# Binding a Mixed Polar and Nonpolar Surface on a TetR Regulator

A surface that mixes charged side chains, exposed backbone and nonpolar patches poses a problem of compensation: every polar group a binder covers loses water and needs a partner in return. Here the surface belongs to a TetR family helix-turn-helix transcriptional regulator from Clostridium, and the binder is a helical miniprotein of 64 residues.

Target sequence: MKNRIEDRRIKYTKMVIKQSLITLLKNKPINKVTVTEICNLADINRSTFYTHYSNPYDLLDSIEEELFEEVKSSLRDSEGETKIENTVNEIFKAIAKNKELFKIFFSSHRDYGFLIKFFGAVYNNSIDNFKSAFKSNNDAQLEYLYNYILTGNASISYKWIKNGLKESPEEMASLVNRLIVHTMSFIK

Starting binder: DEEEKKELIEQAYGYVKRLAKKLGDYIYEKLKKNGKLTLLDQFEVQYQASKLKNLIEIYEELRR

Predicted complex (target, then binder):
Amino acid sequence: MKNRIEDRRIKYTKMVIKQSLITLLKNKPINKVTVTEICNLADINRSTFYTHYSNPYDLLDSIEEELFEEVKSSLRDSEGETKIENTVNEIFKAIAKNKELFKIFFSSHRDYGFLIKFFGAVYNNSIDNFKSAFKSNNDAQLEYLYNYILTGNASISYKWIKNGLKESPEEMASLVNRLIVHTMSFIK
Amino acid sequence: DEEEKKELIEQAYGYVKRLAKKLGDYIYEKLKKNGKLTLLDQFEVQYQASKLKNLIEIYEELRR
């Protein structure tokens, strides 16, 4: 009984803290956000904040990790089969669904490398599926191609986000999927 | 303003220390587990190192 009540209070407190940071980051960069400001907006004392987080940067890292886990969980729930095409489609949908959060991350000293990490984290269990899908016996060549696809996806997504997501996620996924298929045709 | 600036400086410095530790721990764990850094691991290291560099620049600007 007490553990369930305490769990709900902890979840609520974390939610309010995260929402407070996100609200502040819409108007200013993270290097101008203090724990004091977050606590004032969340209507909590500083000791409560420090129970959960060390500073605003650690709080933003926590928000980032939760986004990655949400996307990874969504991919596992899509009937258990992981095709590269479906993975690409879901990633572009996730970026569009979370576009404000991605904009906040980029304004908070995250860049092209953040997207490499994002795609790498989401693709982490897909290298074996990638091998199976393309039926390559050359592990070294396949690692180069995985790297190419990973960085290419990150680069395309970075440009799409910076341009304000003018294309639909479906258009972006179609472009990327065609590039992957064309690239892999060279392996024969 | 002086109190705010001091708080911003302390927050940035605290994160610099934590991020440096996380990077070192990441490298240690990957080498211990796999004997090398995979290409994906190397991208993660580059990302964390870039973030650390940007943060150090912010810290120095805040101290001016």

All structures and effects on binding described here come from computational prediction, not from laboratory measurement. Each trial makes one substitution in the running best, initially the starting binder.

## 1. Ile58→Thr

Ile58, on the binder's second helix, rests against the target's Asn31 and His109. As a variant of the running best, Ile58→Thr is predicted to bind more strongly, and it is carried forward.

Threonine keeps the Asn31 contact and hydrogen-bonds to His109, while binder Ser50 gains a hydrogen bond to target Asp111. A small polar residue probably suits these polar neighbours better than a hydrocarbon does.

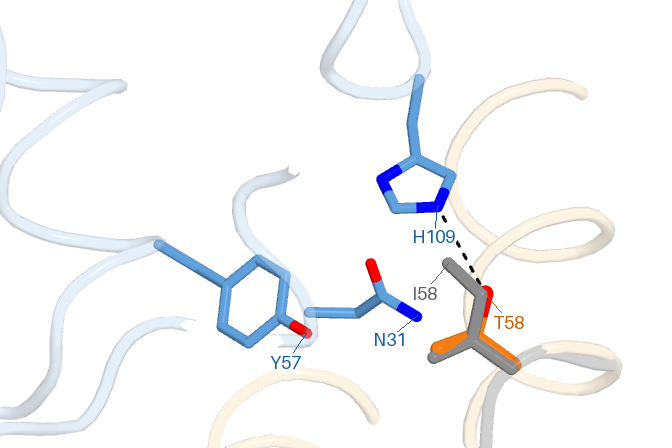
Ile58→Thr near Asn31, Tyr57 and His109, with the old side chain gray, the new one orange and target residues blue. Only one of the repeated predictions is pictured each time, with dashes for its possible hydrogen bonds; a bond that most other predictions lack is treated as absent in the text.

## 2. Lys51→Glu

Lys51, on the second helix, forms a salt bridge with target Asp61 but lies near the like-charged Arg110. The Lys51→Glu variant is dropped, with far worse predicted binding.

Glutamate pairs with Arg110 but gives up Asp61. Placing a negative charge near the target's acidic Asp61 and Glu64 likely costs more than the new pair repays.

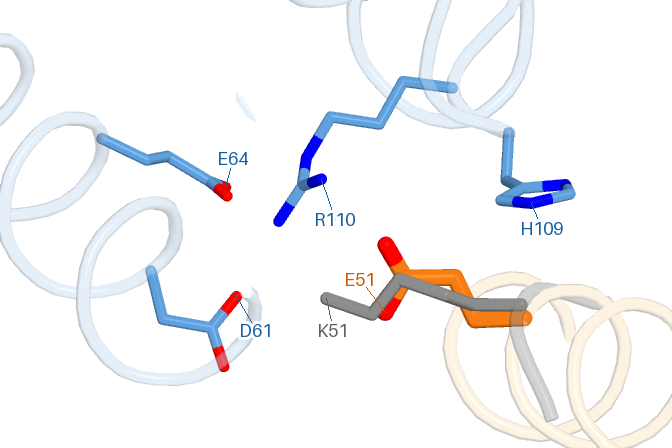
Lys51→Glu with target Asp61, Glu64, His109 and Arg110.

## 3. Phe43→Lys

Phe43, also on the second helix, lies against the target's Ile116, Leu150 and Thr151. The Phe43→Lys variant, set against the running best, is predicted to be a far weaker binder.

The model finds no reliable binding arrangement. A plausible cause is the cost of burying a charge in a largely nonpolar patch.

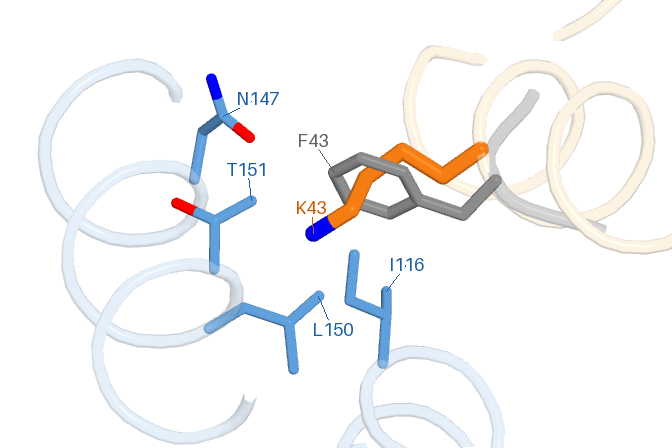
Phe43→Lys laid onto the earlier design's pose, with target Ile116, Asn147, Leu150 and Thr151.

## 4. Glu7→Arg

Glu7, on the first helix, touches target Thr34, hydrogen-bonds to the backbone of Val35 and Thr36 and to the Thr36 side chain, and pairs with Arg46. The Glu7→Arg variant's computed affinity is lower than that of the running best.

Arginine makes no lasting contact with the target. This site appears arranged for an anionic hydrogen-bond acceptor, whereas arginine is a cationic donor.

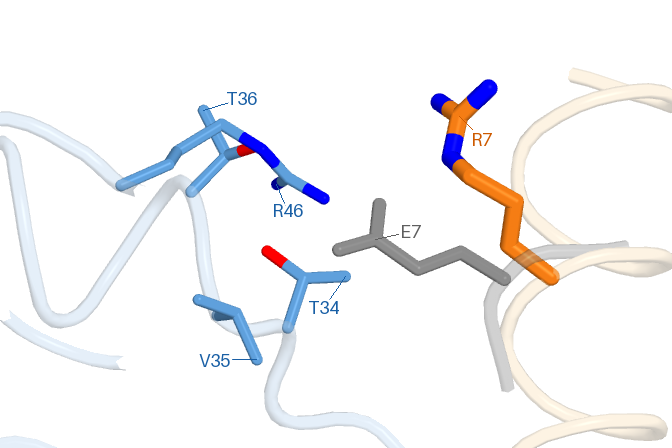
Glu7→Arg with target Thr34, Val35, Thr36 and Arg46.

## 5. Tyr47→Phe

Tyr47, on the second helix, hydrogen-bonds to target Glu64 and Arg110 and lies against Arg110, Gly113, Phe114 and Lys117. As a variant of the running best, Tyr47→Phe is a much weaker binder in the model.

The ring still meets Gly113, Phe114 and Lys117 and now touches His109, but both hydrogen bonds vanish, as does the one from binder Thr58 to His109. Since only a hydroxyl is removed, the position seems to need a polar group.

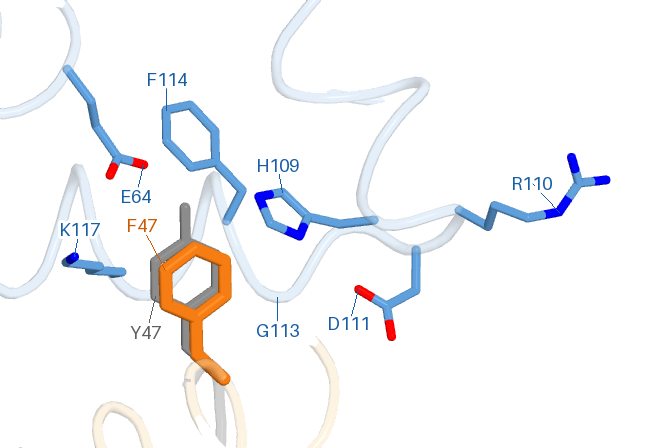
Tyr47→Phe amid target Glu64, Arg110, Gly113, Phe114 and Lys117.

## 6. Leu55→Val

Leu55, on the second helix, contacts the target's Tyr57 and His109. The Leu55→Val variant is predicted to bind better and becomes the running best.

Valine touches only Tyr57, and binder Thr58 loses its hydrogen bond to His109, which is therefore apparently dispensable. The shorter side chain may ease crowding, but the contacts alone do not explain the gain.

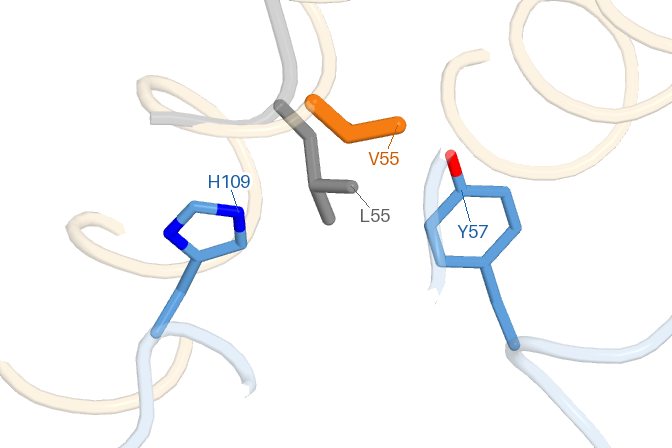
Leu55→Val beside target Tyr57 and His109.

## 7. Gln11→Phe

Gln11, on the first helix, hydrogen-bonds to the backbone of target Val33 and Val35 and fits against Thr34, Asn55 and Pro56. Set against the running best, the Gln11→Phe variant is expected to bind far more weakly.

No dependable pose emerges. The rigid ring is probably too bulky for a space so close to the target's backbone.

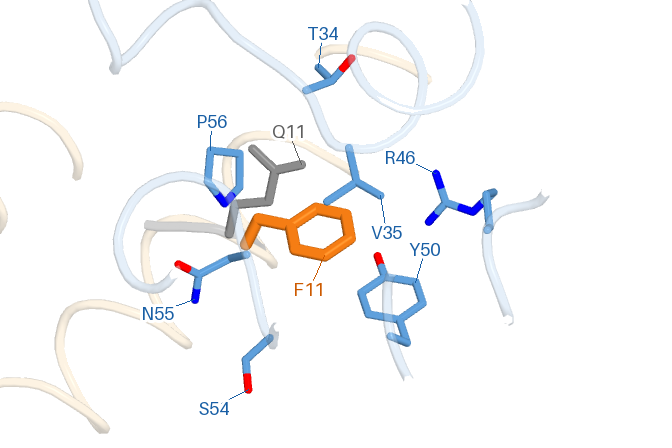
Gln11→Phe superposed on the earlier design's pose, with target Thr34, Val35, Asn55 and Pro56.

## 8. Tyr47→His

In the running best, Tyr47 still hydrogen-bonds to target Glu64 and Arg110, with its ring against Gly113, Phe114 and Lys117. The Tyr47→His variant's predicted affinity is about the same, so tyrosine stays.

Histidine hydrogen-bonds to Glu64 and Asp111 and touches His109, Gly113 and Phe114, while binder Lys51 gains a salt bridge to Glu64. Tyrosine and histidine both offer Glu64 a hydrogen bond and phenylalanine cannot, which may explain the pattern.

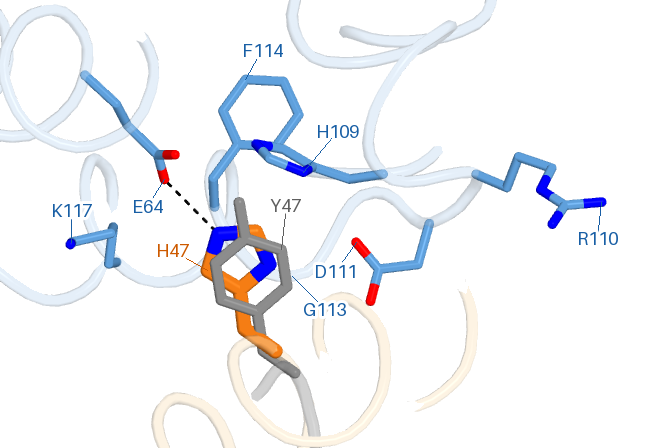
Tyr47→His amid target Glu64, His109, Asp111, Gly113 and Phe114.

## 9. Arg18→Leu

Arg18, on the first helix, touches target Ser54 and forms a salt bridge with Asp58. As a variant of the running best, Arg18→Leu is modelled as about equally effective and is not adopted.

Leucine simply rests against Asp58. The salt bridge seems to add little, as is common for ion pairs that compete with water.

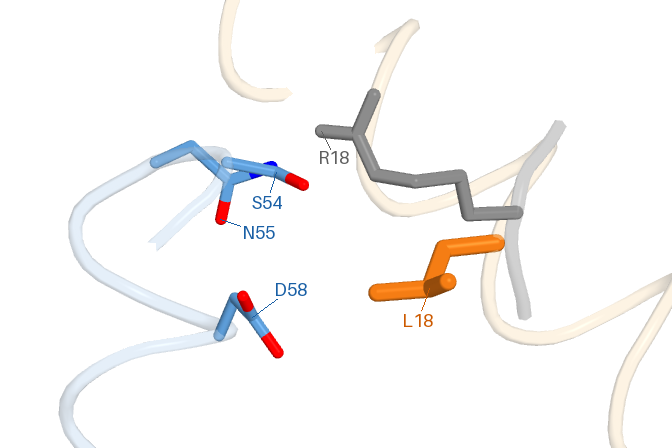
Arg18→Leu near target Ser54, Asn55 and Asp58.

## 10. Lys51→Asn

Binder Lys51 retains its salt bridge to target Asp61, with Arg110 nearby. The Lys51→Asn variant is set aside, with worse predicted binding.

Asparagine only grazes His109 and Arg110. Removing the charge costs less than reversing it, but both substitutions forfeit Asp61, suggesting that this attraction outweighs any repulsion from Arg110.

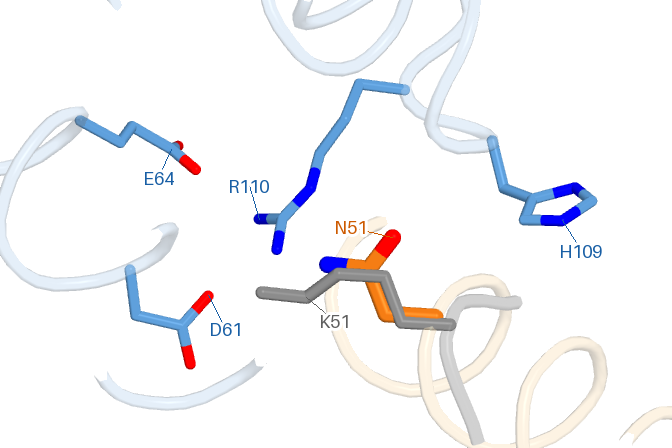
Lys51→Asn with target Asp61, Glu64, His109 and Arg110.

## 11. Leu40→Asn

Leu40, early in the second helix, lies against target Gly120 and Tyr146. The Leu40→Asn variant, set against the running best, is computed to be a roughly equivalent binder, and leucine remains.

Asparagine hydrogen-bonds to Tyr146, a polar contact that apparently offsets the lost packing.

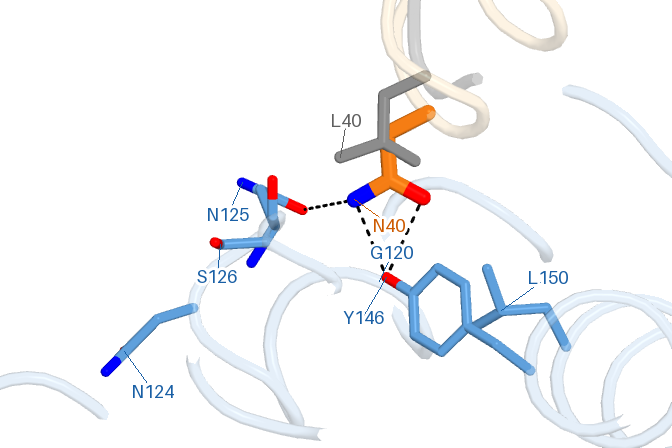
Leu40→Asn near target Gly120, Asn124, Tyr146 and Leu150.

## 12. Glu44→Asp

Glu44, on the second helix, lies along target Lys117 and forms a salt bridge with it. The Glu44→Asp variant's expected affinity is essentially unchanged, and glutamate is kept.

Aspartate preserves the salt bridge, though the packing is lost, as is binder Tyr47's hydrogen bond to target Arg110. The flexible lysine can presumably reach either acid.

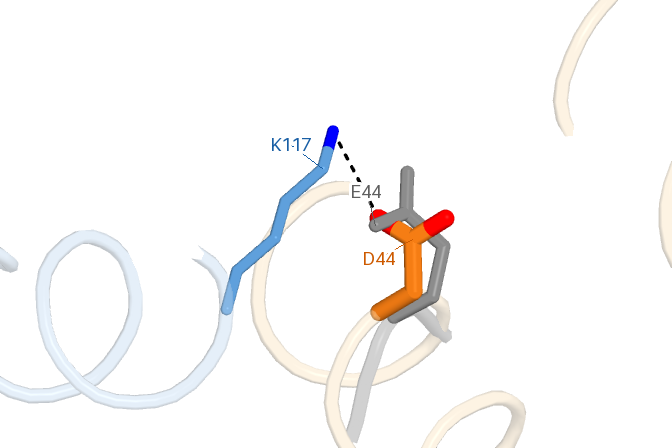
Glu44→Asp opposite target Lys117.

## 13. Glu7→Pro

Binder Glu7 still engages the target's Thr34, Val35, Thr36 and Arg46. As a variant of the running best, Glu7→Pro is predicted to be far weaker.

Only the Thr34 contact survives. Like arginine, proline abandons the carboxylate's polar network. It may also distort the first helix, which would account for the larger loss.

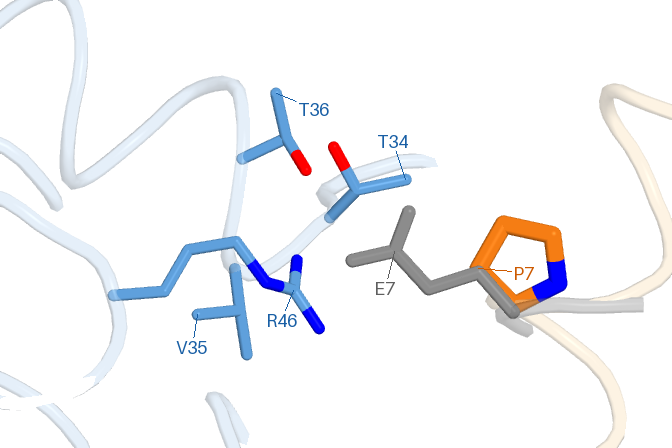
Glu7→Pro with target Thr34, Val35, Thr36 and Arg46.

## 14. Gln11→Ala

Binder Gln11 reaches the backbone of target Val33 and Val35, alongside Thr34, Asn55 and Pro56. The Gln11→Ala variant shows no clear gain or loss in predicted binding, so glutamine stays.

Alanine merely brushes Asn55, Pro56 and Tyr57. Glutamine's hydrogen bonds may do little more than repay its desolvation, which points to bulk as phenylalanine's problem.

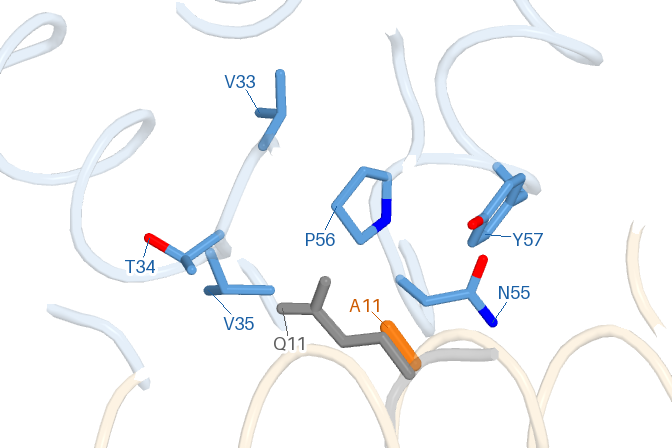
Gln11→Ala near target Val33, Val35, Asn55, Pro56 and Tyr57.

## 15. Leu8→Met

Leu8, on the first helix, sits against target Lys32 and Thr34. Set against the running best, the Leu8→Met variant is a weaker binder in the prediction.

Methionine keeps both contacts, but its neighbours shift. Binder Glu4 gains hydrogen bonds to target Thr34 and Thr36, while Glu7 loses its Thr34 contact and its bond to the Val35 backbone. Disturbing Glu7 may be the cause.

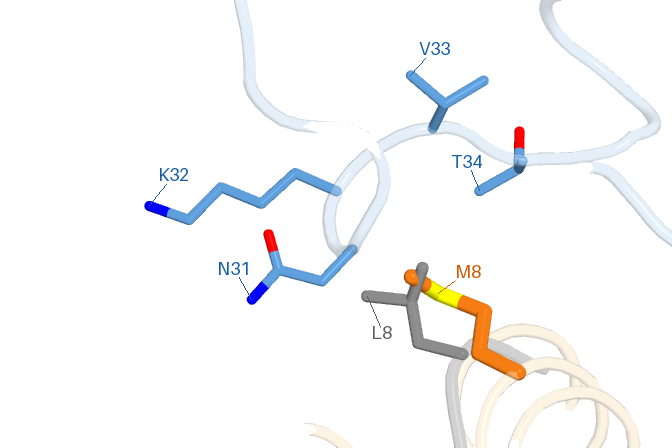
Leu8→Met beside target Lys32, Val33 and Thr34.

## 16. Phe43→Ile

Binder Phe43 covers the target's Ile116, Leu150 and Thr151. The Phe43→Ile variant's modelled affinity is about that of the running best, which stands.

Isoleucine contacts Ile116 and Lys117 instead. Taken with the lysine result, this suggests that nonpolar character matters more here than an aromatic ring.

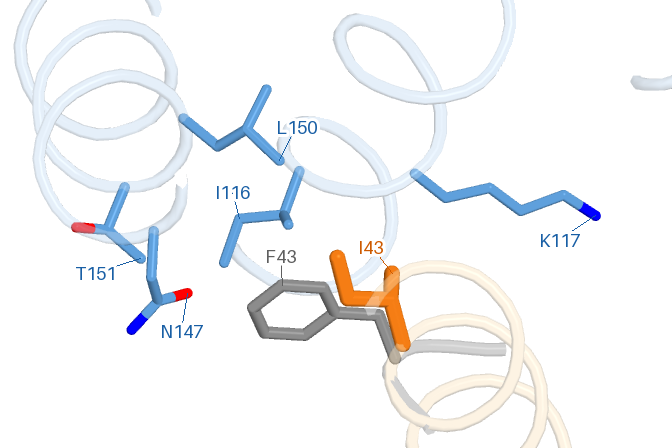
Phe43→Ile near target Ile116, Lys117, Leu150 and Thr151.

## What the target asks of a binder

The best design carries Ile58→Thr and Leu55→Val. It has a confidently modelled interface and is predicted to bind far better than the starting binder.

Final binder: DEEEKKELIEQAYGYVKRLAKKLGDYIYEKLKKNGKLTLLDQFEVQYQASKLKNVIETYEELRR

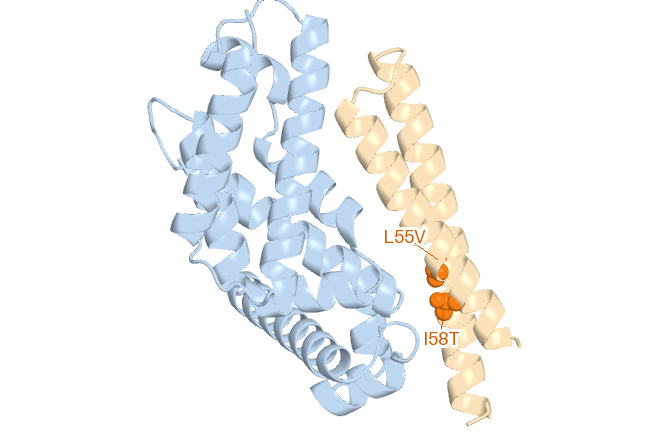
The final complex, with the target pale blue, the binder pale orange and the side chains changed by Leu55→Val and Ile58→Thr as orange spheres.

The predictions favor an interface carried by binder positions 7, 43, 47 and 51. Position 7 calls for glutamate facing the target's Val35, Thr36 and Arg46, and position 43 for a nonpolar side chain against Ile116. Position 47 suits a ring able to hydrogen-bond to target Glu64, and position 51 a lysine that reaches Asp61. Nearby, the smaller valine and threonine are preferred at binder positions 55 and 58, and leucine over methionine at 8.

Binder positions 18, 40 and 44 each tolerate the alternative tried, and position 11 accepts alanine, so a visible hydrogen bond or salt bridge need not add predicted affinity. The predictions disfavor a bulky ring at 11, a positive charge at 43, a purely nonpolar ring at 47, and loss or reversal of the charge at 7 or 51.